# A helical minibinder against a fungal N-terminal domain

The site on this fungal N-terminal domain-containing protein from Leotiomycetes poses a problem of mixed chemistry. Its helices interleave hydrophobic side chains with amides and hydroxyls, and an acidic loop lies at one end. A binder has to cover the greasy patches without leaving polar groups stripped of water and short of partners.

Target sequence: MDPGTALAIVGLGLDAVKDLHSYYVVWKDRDRDVEEVGQQLIWLMNLFQTMQITLKQDDLNPAQVQMICGSIKKCEEIITKLKVKLAKVKREGDPRTLLKKLDDQRRRALYPFKKGTIGGLLDLIDSCKEEMKMVIPLLNL

Starting binder, 74 residues: MSESEKEIAELARRIAELRRKIRKQMRVVVDLLEYGPPGENEKALNKAQAELNKLGDELVAVVAAKRRAQRRAQ

The two are predicted to dock like this:
Amino acid sequence: MDPGTALAIVGLGLDAVKDLHSYYVVWKDRDRDVEEVGQQLIWLMNLFQTMQITLKQDDLNPAQVQMICGSIKKCEEIITKLKVKLAKVKREGDPRTLLKKLDDQRRRALYPFKKGTIGGLLDLIDSCKEEMKMVIPLLNL
Amino acid sequence: MSESEKEIAELARRIAELRRKIRKQMRVVVDLLEYGPPGENEKALNKAQAELNKLGDELVAVVAAKRRAQRRAQ
């Protein structure tokens, strides 16, 4: 995988993670599981942003760039699954409109934050951590 | 040295300085990433990342400016 392709994949992942975070962050104070997934999404945003900066540098060791690109290739399926989760979440409605309706009714609810969706996101993030654990120290080379 | 050559040299020096700053700031961010999910470190990670992003954006702009100056010199 060349660095340009790797950069494009990370960019798609970053966009998806930013959108997922913006969806969940309005609910962070209402549910501990939502707070946790939000924190994990923040971690992933920072990882992808750091990868983008690393790959944009033009004085990198080629062998180290290829190791980073290889890890991004392994995460490509995970990034695709993050985009699928985002699409599913978006079909369930606007979280700000829903939050206002629940507040007007003086109700607490985890909708649209079904526990399965949150669990699935946490599993995807854990898989990304496994694929990236060898690469994170290399981001500063 | 022509004015064009002086401009290109100054931009090259700026790029080198930004690369050094980026490597230093990346070490800060990477150390926080290796700590794990941000939990207690969320503010520190976001602040460190924001500074890294600012430096990265500046590097992109200066590299583009150097490329434009080189094209004008041809």

The structures and binding effects described here may be plausible, but all are computed and none is measured. Each step makes a substitution in the binder and is compared with the template, the best design so far.

## The polar face and the adjoining loop

The first step, Q49N, ranks worse than the starting design. On binder helix 2, Q49 lies against target N46 and Q49 and hydrogen-bonds to target T50. Asparagine keeps the amide but is one methylene shorter, so it may fall short of T50. The variant has no reliable modelled placement, which leaves that explanation untested.

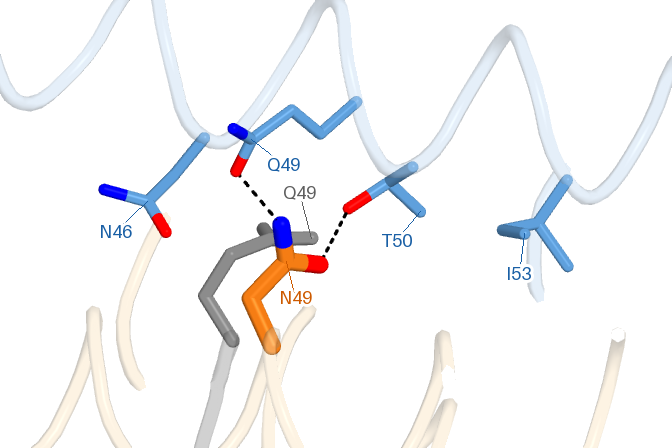
Q49N beside target N46, Q49, T50 and I53, with the old side chain gray, the new one orange and target residues blue. In every panel, a dashed line is a polar contact in that particular model; some don't hold up in repeat predictions, and the text doesn't count them.

With M26K, computed binding goes up sharply. The methionine on helix 1 rests against target I53, T54 and N140. Lysine instead lies along target T50 and hydrogen-bonds to T54, Q57 and the backbone of L139. A flexible chain ending in a hydrogen-bond donor plausibly suits this oxygen-rich spot. The variant becomes the template.

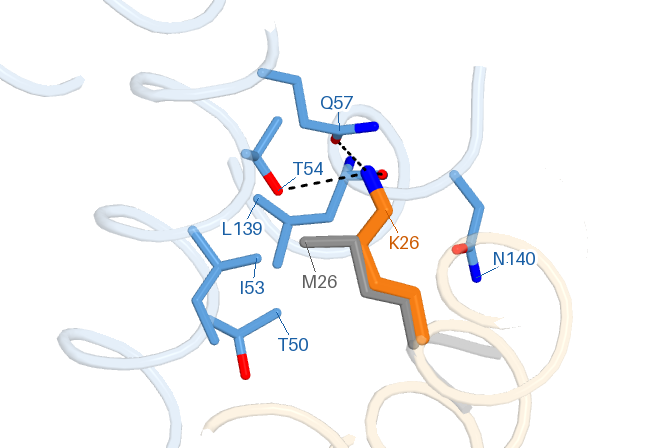
M26K among target T50, I53, T54, Q57, L139 and N140.

R19P leaves the ranking about the same. Arginine on helix 1 forms salt bridges to target D58 and D59, whereas proline makes no lasting contact. Binder P37 and P38 meanwhile gain packing against target Q39, Q40 and I42. Either that compensates, or the exposed salt bridges are worth little. The template keeps arginine.

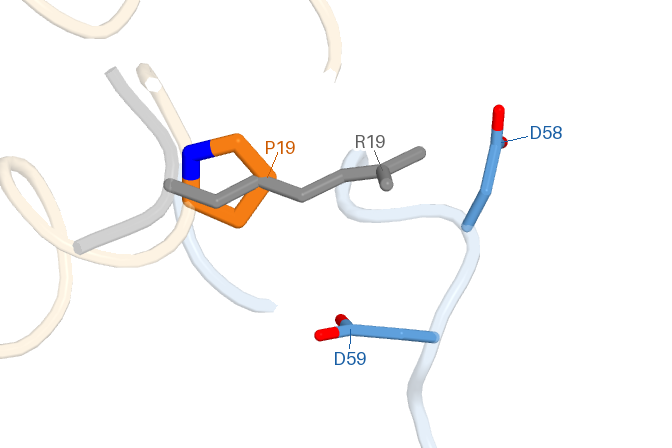
R19P near target D58 and D59.

L59F ranks better and is carried forward. The leucine on helix 2 has no persistent target contact, but phenylalanine reaches target Q57, perhaps because a broad ring offers a good surface for glutamine to lie against. Elsewhere, binder P38 gains contact with target Q39, and binder N53 loses its hydrogen bond to target Q49.

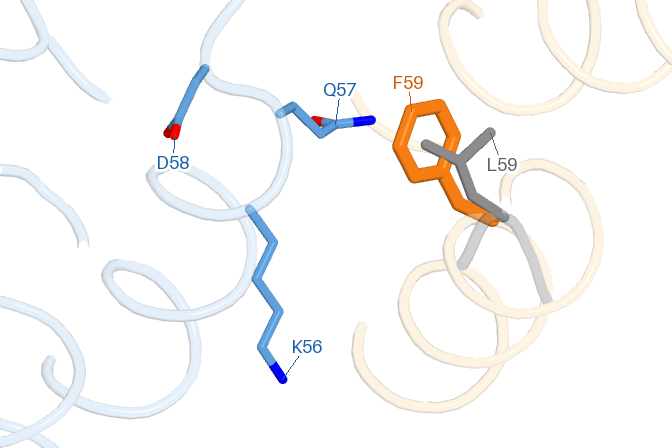
L59F beside target K56, Q57 and D58.

## The rim and the positions beyond it

E42L has little effect on computed binding. The glutamate on helix 2 already leans on target I42. Leucine keeps that contact and adds target Q39, while binder F59 picks up target D58. The extra nonpolar surface brings no evident benefit, so E42 stays.

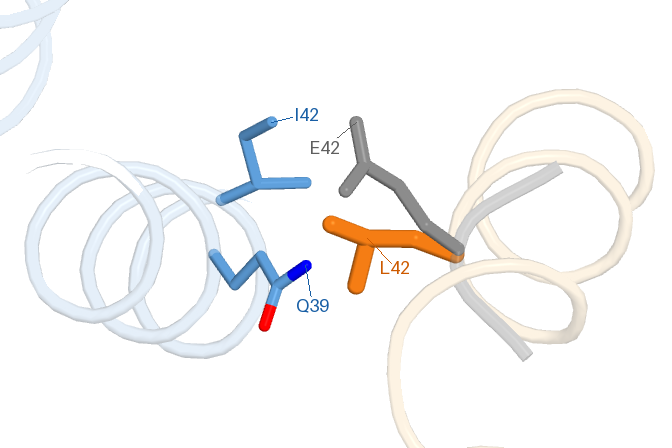
E42L next to target Q39 and I42.

The step to I8V ranks level with the template and is not kept. Neither side chain at this early position of helix 1 engages the target, so removing a methyl group has little to act on at the interface.

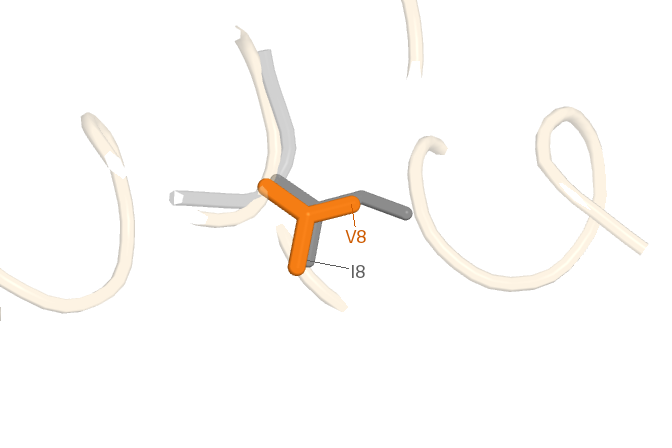
I8V, with no target residue close enough to be drawn.

G39A is likewise expected to leave affinity much as it is. Glycine and alanine at this position of helix 2 both only graze target Q39. Alanine generally favors a helix, and the bond from binder N53 to target Q49 returns, but the template keeps its glycine.

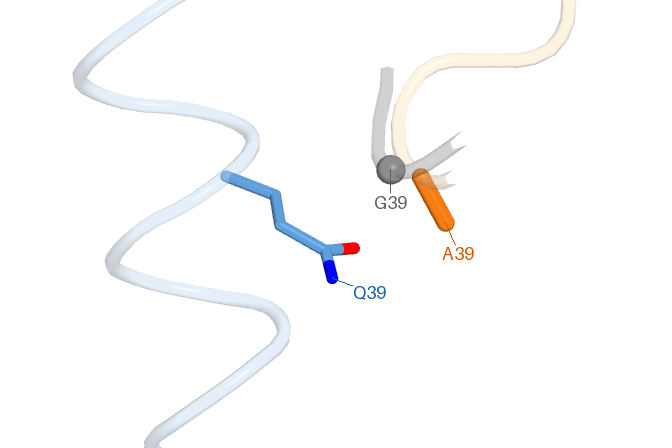
G39A near target Q39.

## The acidic loop, the tryptophan patch and their surroundings

R19F ranks far worse. The salt bridge from the template's arginine to target D59 is no longer possible, and the model cannot settle on a bound arrangement. Since proline also gives up the charge without penalty, losing it is an insufficient explanation. A bulky hydrophobic ring may be poorly accommodated beside the acidic loop.

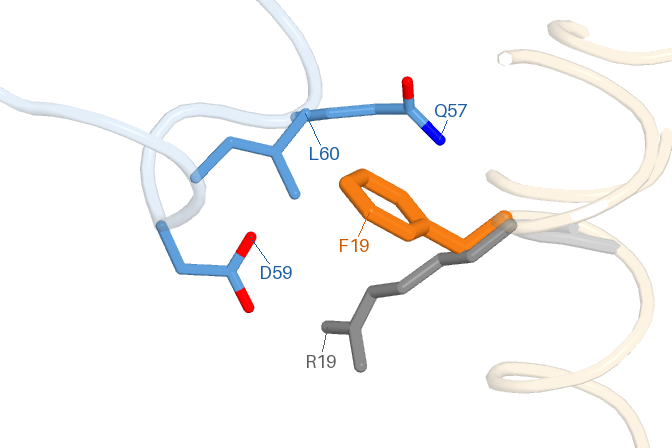
R19F laid onto the earlier design's pose, near target Q57, D59 and L60.

L33I is expected to reduce affinity. Leucine on helix 1 nestles against target W43 and L47, with a backbone hydrogen bond to W43. Isoleucine preserves all of this and adds target N46, while binder R19 and N53 gain hydrogen bonds to the backbone of target Q57 and to target Q49, respectively. The contacts do not explain the decline, though branching next to the backbone may fit the helix or the patch less well.

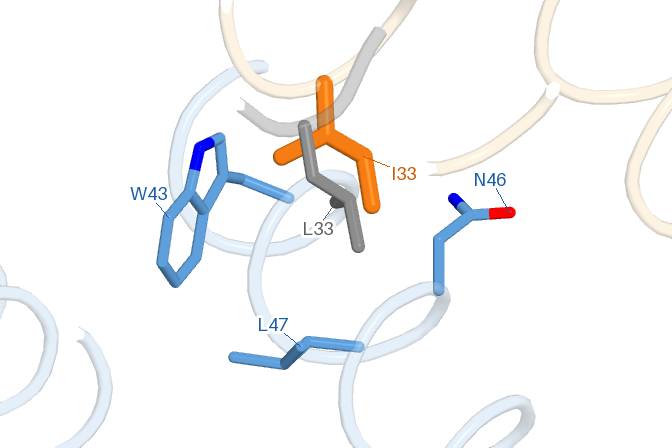
L33I against target W43, N46 and L47.

For D31Y, the ranking hardly moves. Neither aspartate nor the much larger tyrosine holds a contact with the target from this part of helix 1. The bond between binder N53 and target Q49 reappears without evident benefit, and D31 remains.

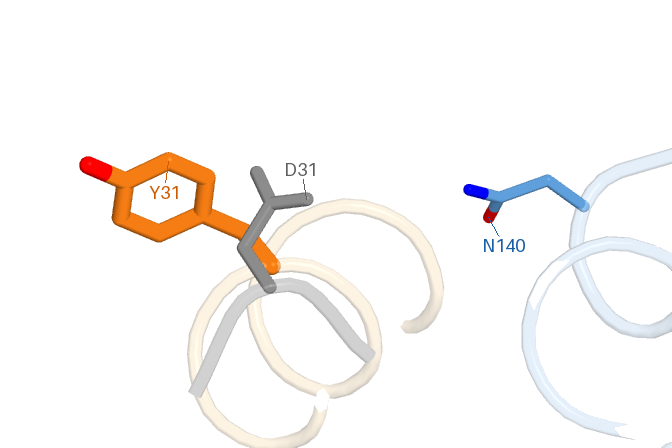
D31Y in the vicinity of target N140.

## The target's threonines and the two ends of the site

F59H ranks about as well as the template. Histidine retains the phenylalanine's contact with target Q57, and also touches and hydrogen-bonds to target D58. This suggests that a flat ring is the useful shared feature, with the polar bond adding little overall. Phenylalanine stays.

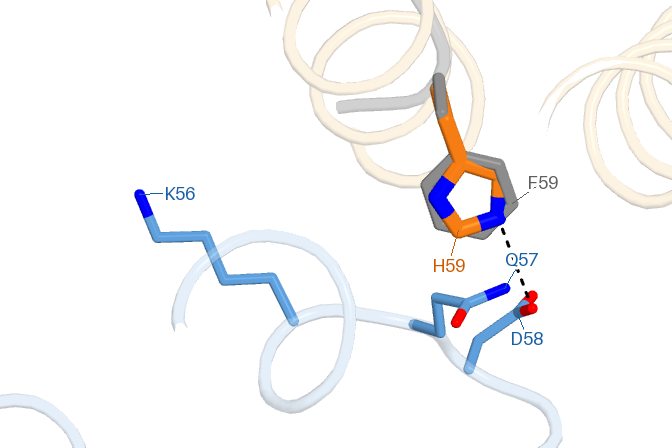
F59H beside target K56, Q57 and D58.

K26L leaves computed binding roughly unchanged. The lysine's packing on target T50 and L139 disappears, as do its hydrogen bonds to T54 and the L139 backbone, and leucine meets target L141 instead. Binder R23 gains a salt bridge to target D59 and contact with L141, while binder V29 covers target T50. The lysine's bonds therefore look replaceable by a different set of contacts. K26 is retained.

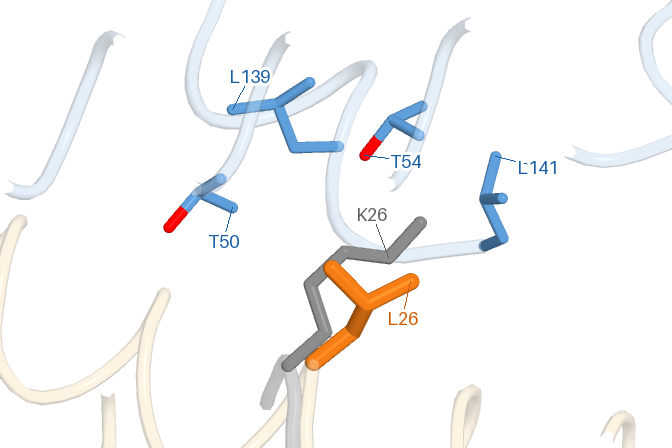
K26L among target T50, T54, L139 and L141.

P38Q makes no appreciable difference to the ranking and is set aside. Proline at the start of helix 2 touches target Q39, while glutamine finds no stable partner. That peripheral contact appears to contribute little.

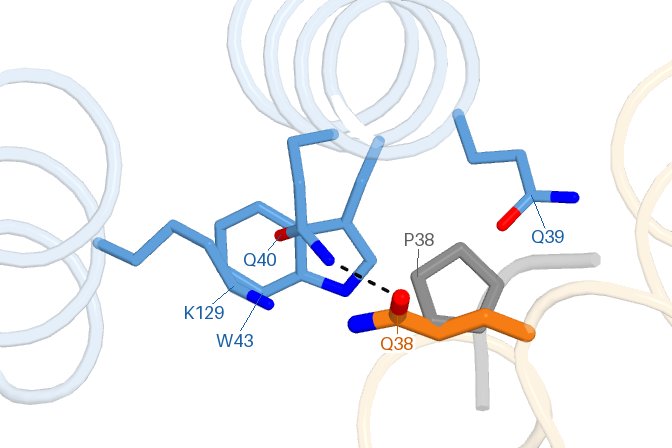
P38Q near target Q39, Q40, W43 and K129.

With R19K, predicted affinity holds steady. Arginine pairs with target D59; lysine pairs with both D58 and D59 and lies against the latter, while binder P38 loses touch with target Q39. Either cation suits the acidic loop, and the template keeps R19.

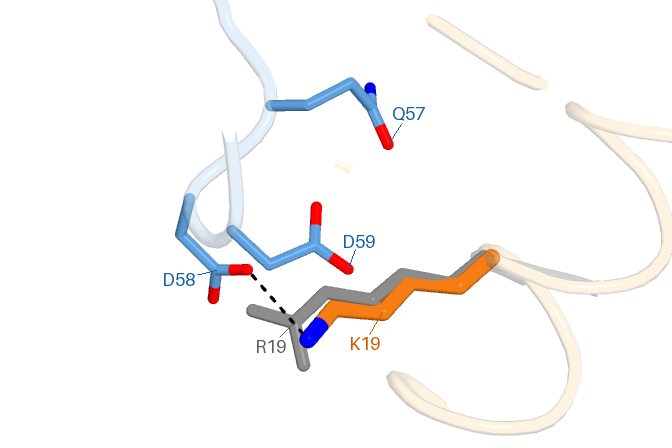
R19K facing target Q57, D58 and D59.

F59M ranks lower. Phenylalanine's contact with target Q57 is lost, and methionine makes no lasting one in its place. Both ring-bearing residues tried here reach Q57, whereas leucine and methionine do not, so shape seems to matter more than hydrophobicity.

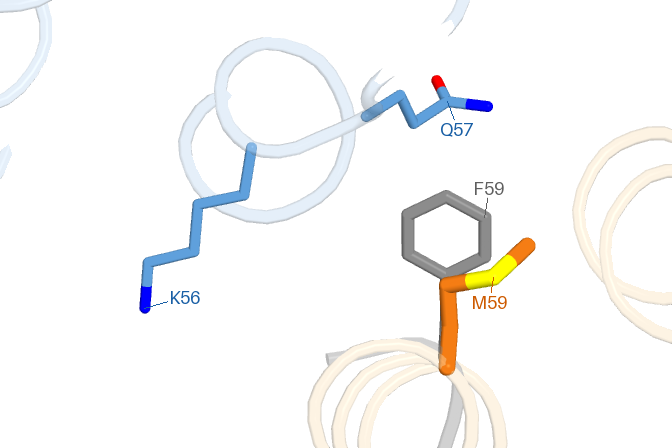
F59M beside target K56 and Q57.

## Helix 2 along target N46

Computed binding goes down steeply with Q49L. Leucine cannot reproduce the glutamine's hydrogen bond to target T50, and would put a nonpolar group against target N46 and Q49. No dependable bound structure emerges, so the cause is an inference, but together with the asparagine result it points to a need for both reach and polarity.

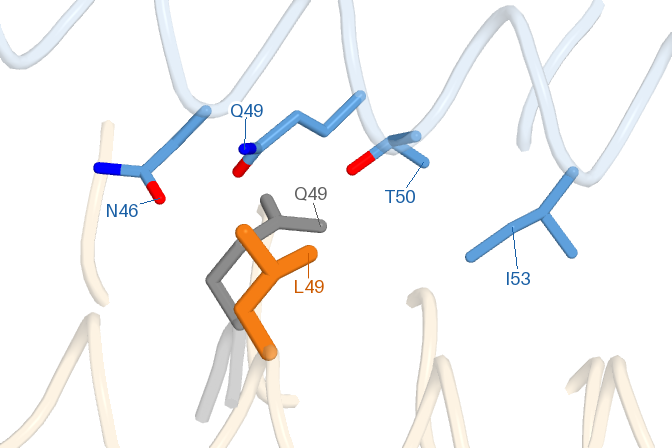
Q49L among target N46, Q49, T50 and I53.

L45T ranks on a par with the template and is not adopted. Threonine touches target N46 as leucine does, suggesting that this contact does not require a large hydrophobe. Binder N53 regains its bond to target Q49, and binder P38 loses contact with target Q39.

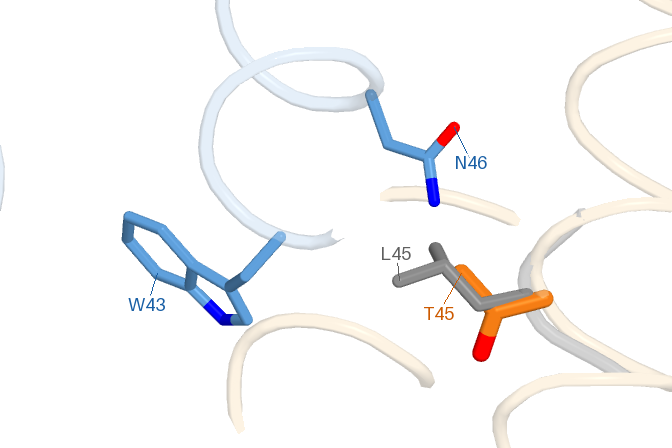
L45T next to target W43 and N46.

## The whole interface

The best design is M26K+L59F, which ranks far better than the start and has a confidently predicted interface.

Final sequence: MSESEKEIAELARRIAELRRKIRKQKRVVVDLLEYGPPGENEKALNKAQAELNKLGDEFVAVVAAKRRAQRRAQ

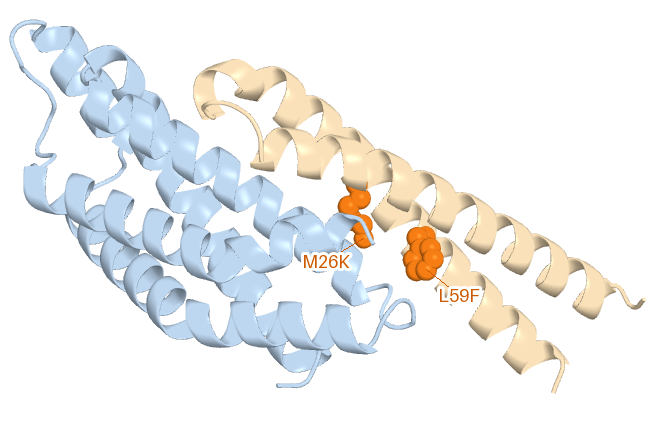
The final complex, with the target pale blue, the binder pale orange and the side chains that differ from the start as orange spheres.

The predictions favor a binder that matches each part of this mixed surface separately. Binder position 49 prefers glutamine, whose amide reaches target T50, over asparagine and especially over leucine. Position 26 does much better with lysine than with methionine, bonding to target T54 and the L139 backbone, although leucine offers a comparable alternative with different contacts. Position 59 favors an aromatic ring, phenylalanine or histidine, against target Q57. Position 33 prefers leucine to isoleucine on target W43 and L47.

Binder V30 on target I136 and L139, binder L52 on target T50 and I53, and the hydrogen bond between N46 of each chain also belong to the modelled interface, but their preferences are untested. Position 19 accepts arginine, lysine or even proline near the acidic loop, while positions 8, 31, 38, 39, 42 and 45 tolerate the substitution tried at each without gain.

On these predictions, the things to avoid are a shorter or nonpolar side chain at binder position 49, phenylalanine at 19, isoleucine at 33, and methionine at 26 or an aliphatic side chain at 59.